User: The target is a bacterial TIR domain-containing protein: MYDIFLSHSFLDARKILGLKNYIEGLGYSVYVDWIEDKQLDRSKVSKETAGILRERMQSCKSLFFAISENSDHSLWMPWELGYFDGIKQKVAILPVLKSSYDDSYNGQEYLGFYPYVAKGTIINSKQEEIWIHSSQEQYIRFRSWLNQN
The starting design is a 92-residue minibinder: QKRRKFNFRRFFRSMKAVVKIQIKRRKKKFGPEATLLYLLGILEMILIDFFDLLDDDDDDDDDSGFDSDLSLAEIMEMFLEFFEEFLEVIEQ
How does it sit?

Expert: All structures and binding effects here are computed, not measured. The binder's first helix runs across target Pro78, Leu81 and Tyr110, with Arg10 pairing with target Asp85, and Arg25 with target Asp72 and Glu109. Its second helix sets Met45 against target Val45, Trp76 and Trp79, while Asp49 and Asp52 pair with target Arg54. The loop before the first helix rests on target Gly86 and Ile87.

User: Taking this as the running best, is the binder's p.Lys5His + p.Glu44Tyr variant stronger?

Expert: No, it is predicted to bind about as well. Loop position 5 only grazes the target with either residue, and Tyr44 leans on target Val45 as the glutamate does, so the ring finds no new partner.

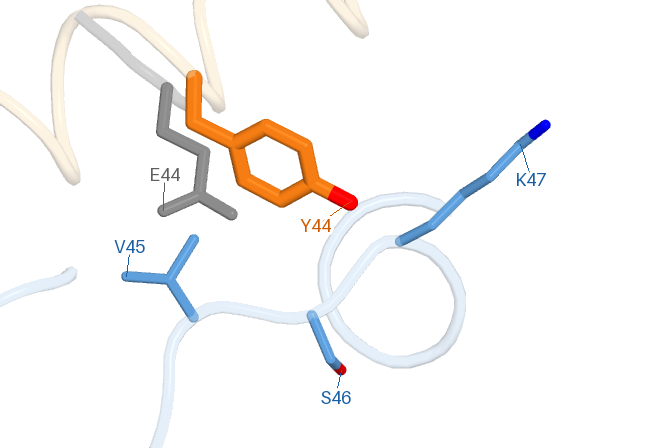
The p.Glu44Tyr edit beside target Val45, Ser46 and Lys47, with the old side chain gray, the new one orange and target residues blue. Dashes in these pictures mark polar contacts in a single prediction; the description keeps to bonds found in a majority of the models.

User: Explain what p.Ser14Lys + p.Tyr38Val + p.Met45Phe + p.Ile48Tyr does to binding.

Expert: It severely impairs predicted binding. The variant has no reliable placement, so its contacts are unknown. Lysine replaces a small hydrogen-bonding partner of target Asp85, valine offers target Leu75 less surface, and rings at 45 and 48 may crowd the second helix's face. No single edit can be blamed.

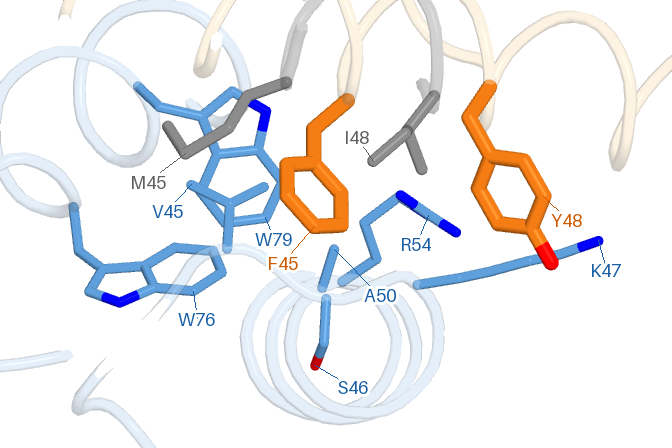
The p.Met45Phe + p.Ile48Tyr edits, laid onto the earlier pose, near target Val45, Lys47, Trp76 and Trp79.

User: Up, down or flat: binding after p.Arg10Ile + p.Val18Ile + p.Phe30Asn + p.Glu44Lys?

Expert: Flat, as modelled. Ile18 keeps valine's hydrophobic partners and also reaches target Phe65, while Ile10 forfeits the salt bridge to target Asp85 and Asn30 draws back from target His73. Gains and losses may cancel. Position 44 still touches target Val45 with its charge reversed.

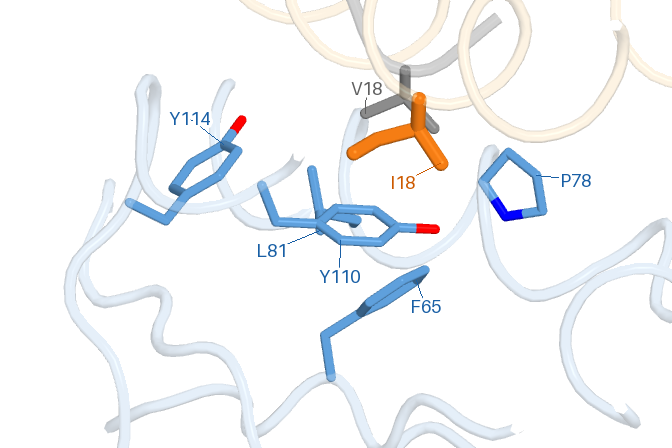
The p.Val18Ile edit among target Phe65, Pro78, Leu81 and Tyr110.

User: Keep or toss p.Ile21Leu + p.Met45Asn, binding-wise?

Expert: Toss; predicted binding worsens. Leu21 keeps target Tyr110 but loses Glu109. Asn45 hydrogen-bonds to the target's Leu75 backbone but leaves Trp79, and a short polar side chain probably covers this greasy patch poorly.

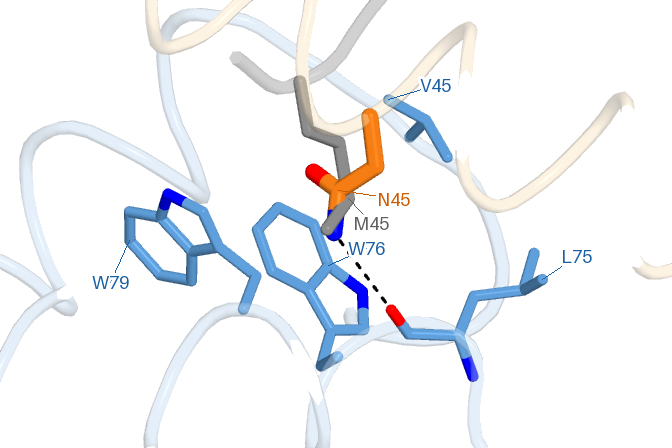
The p.Met45Asn edit beside target Val45, Leu75, Trp76 and Trp79.

User: What happens to binding in the p.Val18Pro + p.Arg26Ile variant?

Expert: It likely drops sharply, and no dependable pose emerges. Proline lacks the backbone NH a helix needs, so it may distort the first helix where it meets target Pro78 and Leu81. Isoleucine also cannot reproduce Arg26's hydrogen bonds to the target backbone at Asp72 and Ser74.

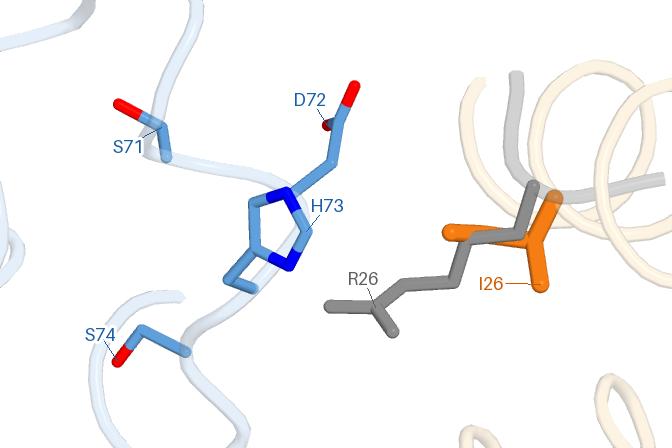
The p.Arg26Ile edit, overlaid on the earlier pose, near target Asp72, His73 and Ser74.

User: Is p.Arg4Asn + p.Phe30Tyr + p.Tyr38Gln + p.Asp52Ala a stronger binder?

Expert: No, its predicted binding is similar. Gln38 stays on target Leu75 and adds a hydrogen bond to the Asp72 backbone, and Tyr30 stays on target His73. Asn4 loses target Gln58, and Ala52 gives up salt bridges to target Lys47 and Arg54, which suggests these contacts are dispensable or offset.

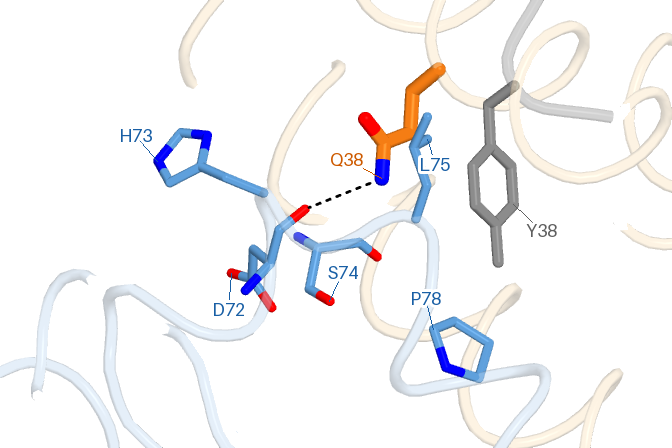
The p.Tyr38Gln edit near target Asp72 and Leu75.

User: Explain the effect of p.Arg10Asn + p.Asp52Ser.

Expert: It leaves computed binding essentially unchanged. Asn10 and Ser52 still touch target Asp85 and Lys47, respectively, but neither forms a salt bridge. Those ion pairs may be worth little, as is common where water competes for the charges.

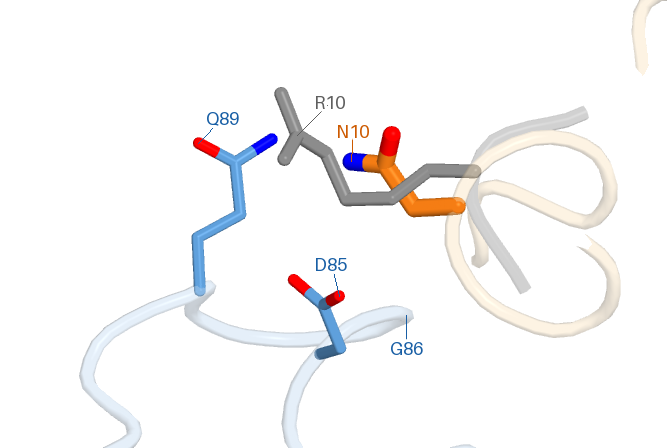
The p.Arg10Asn edit beside target Asp85, Gly86 and Gln89.

User: Up, down or flat after p.Lys2Glu + p.Ala17Ser + p.Val18Leu + p.Met45Glu?

Expert: Far down in the prediction, with no trustworthy pose. Glu45 would put a charge against the target's Trp76 and Trp79, a plausible cause. However, Ser17 also brings polarity to target Phe113, and Leu18 changes the shape of a hydrophobic contact. Binder Lys2 has no stable partner to lose.

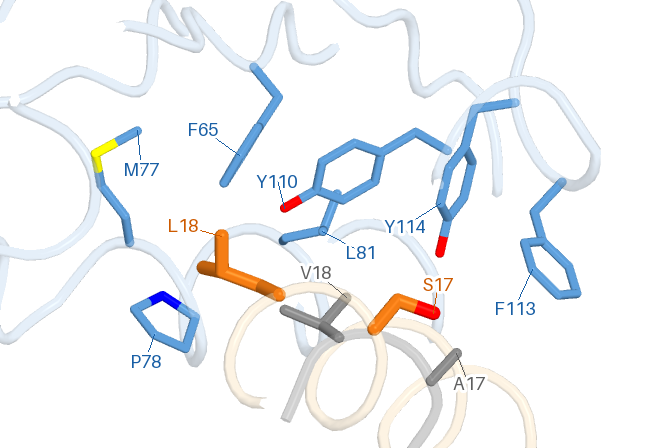
The p.Val18Leu + p.Ala17Ser edits near target Pro78, Leu81, Tyr110 and Phe113.

User: Keep or toss p.Arg4Leu + p.Gln22Asn + p.Arg25Gln + p.Tyr38Lys?

Expert: Either; predicted binding hardly moves. Asn22 loses glutamine's hydrogen bonds to target Asp72 and Tyr110, and Gln25 loses arginine's salt bridges. Lys38 gains a hydrogen bond to the target's His73 backbone and binder Asp55 pairs with target Lys47, perhaps compensating.

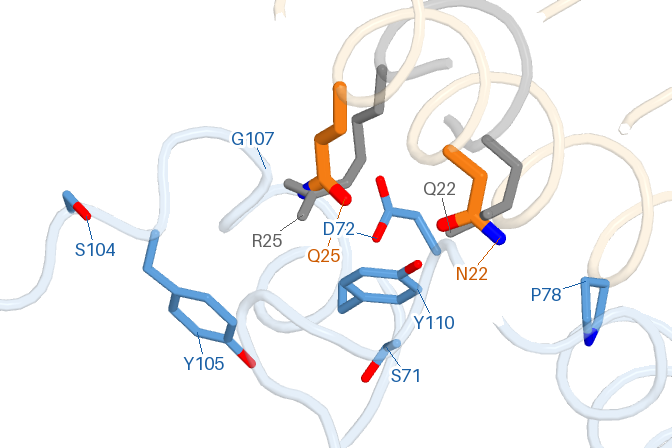
The p.Arg25Gln + p.Gln22Asn edits near target Asp72, Tyr105 and Tyr110.

User: What happens with p.Arg26Thr + p.Glu44Phe?

Expert: Binding likely stays put. Thr26 trades arginine's bonds to the target backbone for a hydrogen bond to target His73, so arginine seems replaceable here. Phe44, like the other residues tried there, simply rests on target Val45.

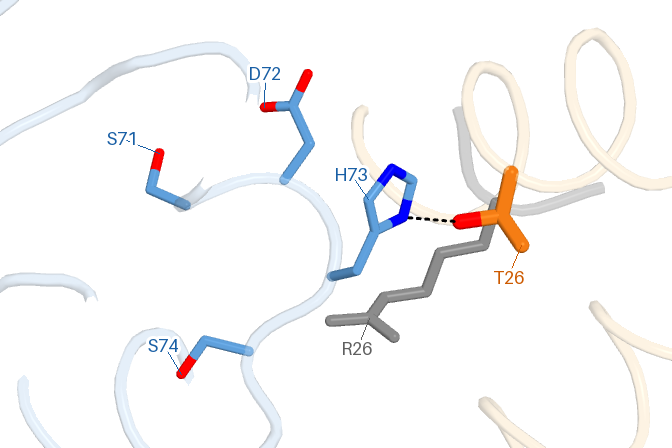
The p.Arg26Thr edit beside target Asp72, His73 and Ser74.

User: Is p.Val18Thr + p.Lys29Arg a stronger binder?

Expert: No, it is predicted to be weaker, although Arg29 adds a salt bridge to target Asp72. Thr18 touches target Pro78, Leu81 and Tyr110 just as valine does, but swaps a methyl for a hydroxyl. Burying that polar group may be the cost.

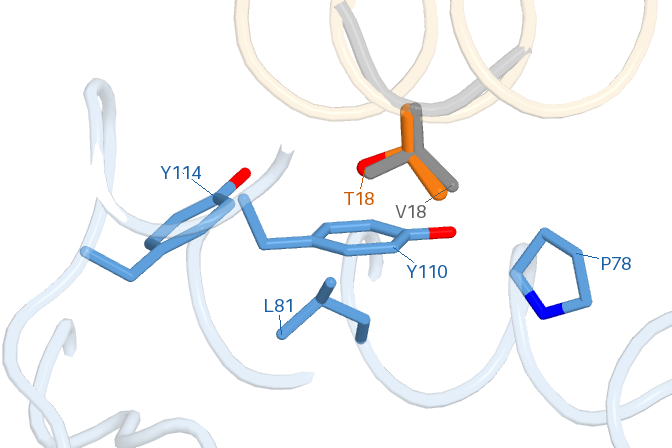
The p.Val18Thr edit among target Pro78, Leu81, Tyr110 and Tyr114.

User: Explain what p.Ile21His + p.Gln22Asn does.

Expert: It enhances predicted binding and becomes the running best. His21 lies on target Tyr110 without isoleucine's Glu109 contact, and Asn22 touches target Asp72 without glutamine's hydrogen bonds. These contacts don't explain the gain. The helix may settle differently, since binder Val19 now meets target Pro78 and Arg25 bonds to the target's Glu69 backbone.

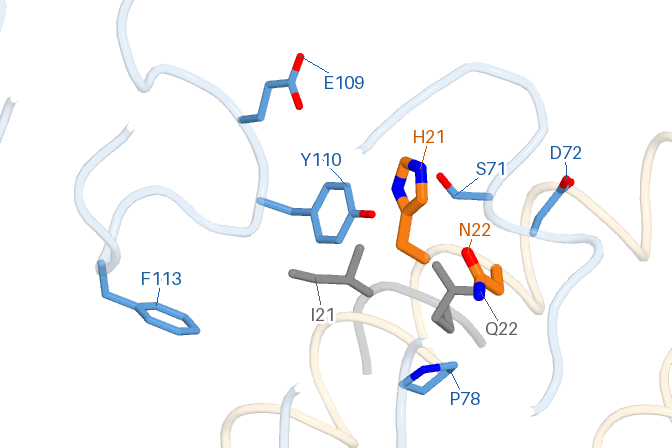
The p.Gln22Asn + p.Ile21His edits near target Asp72, Pro78, Glu109 and Tyr110.

User: Up, down or flat when p.Asp49Thr + p.Asp59Glu is added?

Expert: Up, by the prediction, so both edits join the running best. Thr49 gives up the salt bridge to target Arg54, but hydrogen-bonds to Trp79 and contacts Tyr83. A small neutral side chain may suit these rings better than a carboxylate. Loop position 59 has no lasting target contact either way, making Thr49 the likelier contributor.

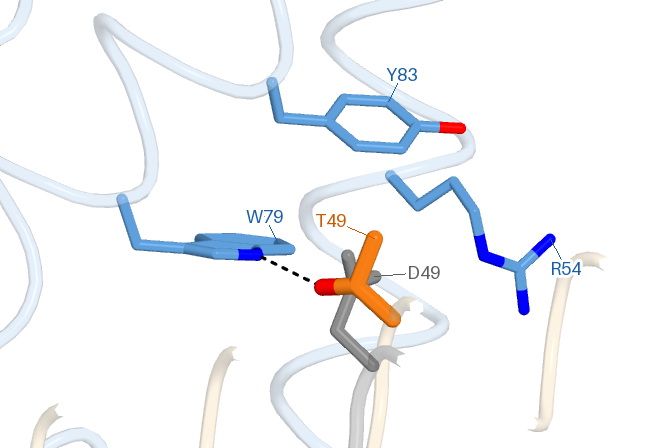
The p.Asp49Thr edit beside target Arg54, Trp79 and Tyr83.

User: Keep or toss p.Arg10Glu + p.Met15Leu + p.Ala17Ser + p.Met45Ile?

Expert: Toss; modelled binding weakens. Glu10 puts a like charge beside target Asp85, Leu15 keeps target Pro78 but loses Trp79, and Ser17 only brushes target Phe113. Ile45 retains methionine's partners, so the visible losses lie along the first helix.

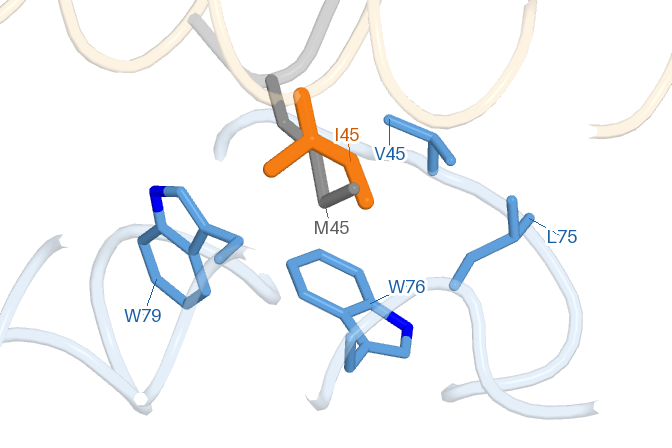
The p.Met45Ile edit among target Val45, Leu75, Trp76 and Trp79.

User: What happens in the p.Arg10Lys + p.Met15Leu + p.Arg26Lys + p.Lys29Gln variant?

Expert: Binding likely falls. Lys26 preserves arginine's bond to the target backbone, but Lys10 and Gln29 lose salt bridges to target Asp85 and Asp72. Leu15 again misses target Trp79. Since losing Arg10 is tolerated in earlier variants, Leu15 is a suspect, though never tested alone.

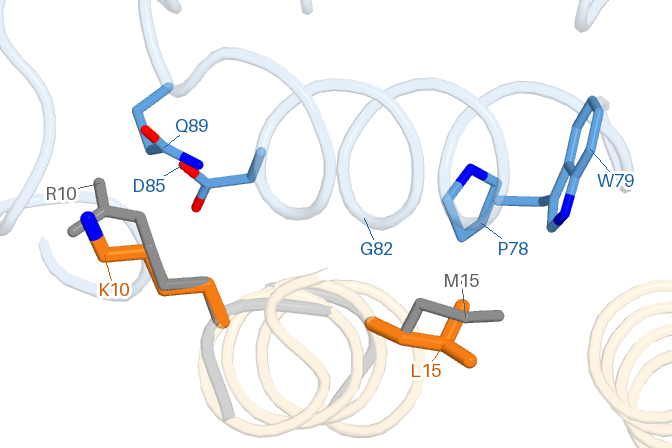
The p.Arg10Lys + p.Met15Leu edits near target Pro78, Trp79, Asp85 and Gln89.

User: Is p.Arg25Leu + p.Phe30Leu + p.Ile42Val + p.Thr49Leu a stronger binder?

Expert: No, it is expected to bind more weakly. Leu25 loses the salt bridge to target Asp72 and the hydrogen bond to the Glu69 backbone, while Leu49 cannot hydrogen-bond to target Trp79. Val42 retreats from target Leu75 and Pro78, and Leu30 from His73. The losses may add up.

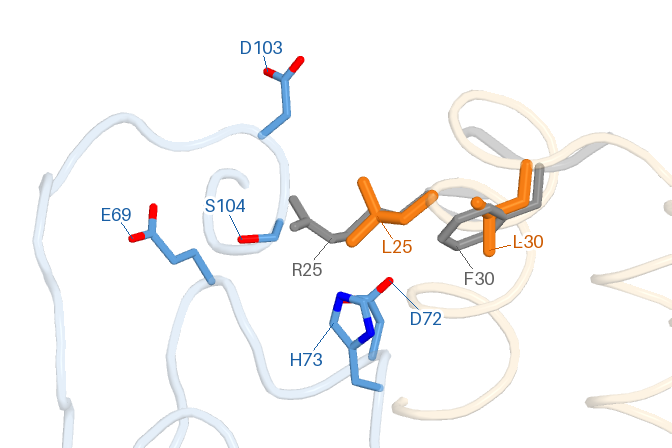
The p.Arg25Leu + p.Phe30Leu edits near target Glu69, Asp72 and His73.

User: Explain what p.Phe6Met + p.Ala17Leu + p.Lys20Arg + p.Met45Leu does to binding.

Expert: It improves predicted binding, and all four edits enter the running best. Where alanine meets only target Phe113, Leu17 also reaches Tyr110 and Tyr114, plausibly covering more aromatic surface. Met6 and Leu45 keep their predecessors' partners, and Arg20 has no steady one. Binder Arg3 also gains a salt bridge to target Glu55, so the credit cannot be assigned.

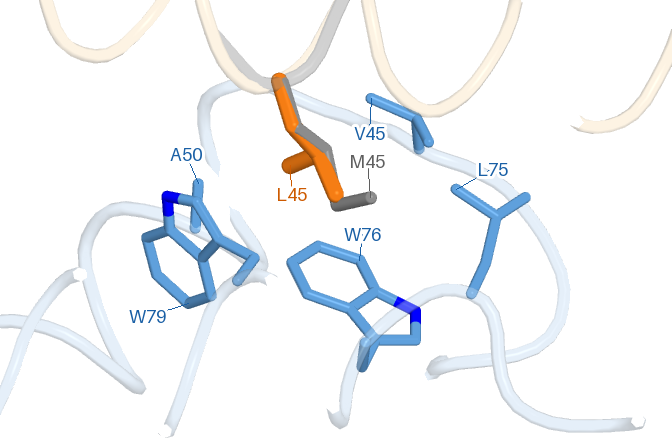
The p.Met45Leu edit among target Val45, Leu75, Trp76 and Trp79.

User: Which design is best overall?

Expert: That one, predicted to bind far better than the start, with a confidently modelled interface: QKRRKMNFRRFFRSMKLVVRHNIKRRKKKFGPEATLLYLLGILELILITFFDLLDDDDEDDDDSGFDSDLSLAEIMEMFLEFFEEFLEVIEQ
It carries p.Phe6Met + p.Ala17Leu + p.Lys20Arg + p.Ile21His + p.Gln22Asn + p.Met45Leu + p.Asp49Thr + p.Asp59Glu.

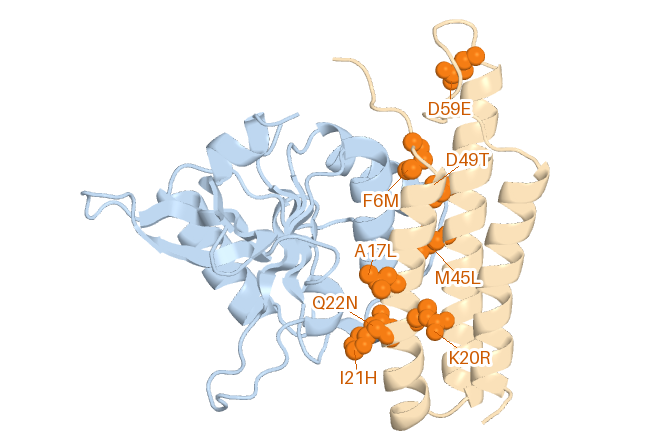
The final complex, with the target pale blue, the binder pale orange and side chains that differ from the start as orange spheres.

User: So what does this target want from a binder?

Expert: The predictions favor a hydrophobic center, though the evidence comes from combined edits. On the first helix, that means methionine at 15 against target Pro78 and Trp79, leucine at 17 on the target's aromatic cluster, and valine or isoleucine at 18. On the second, it means leucine or methionine at 45 against target Trp76 and Trp79.

Around that center, they favor polar partners: Ser14 for target Asp85, Thr49 for target Trp79, and Asn22, Arg25 and Lys29 near target Asp72. His21 also fits, hydrogen-bonding to target Tyr105 and Glu109 in the final model. Binder positions 4, 38, 44 and 52 look more permissive, and individual salt bridges often seem expendable.

They argue against polar or charged residues at 18 and 45, proline within the first helix, leucine at 15 and serine at 17. Large rings at 45 and 48 and leucine at 18 also warrant caution, as they appear only in variants with much weaker predicted binding.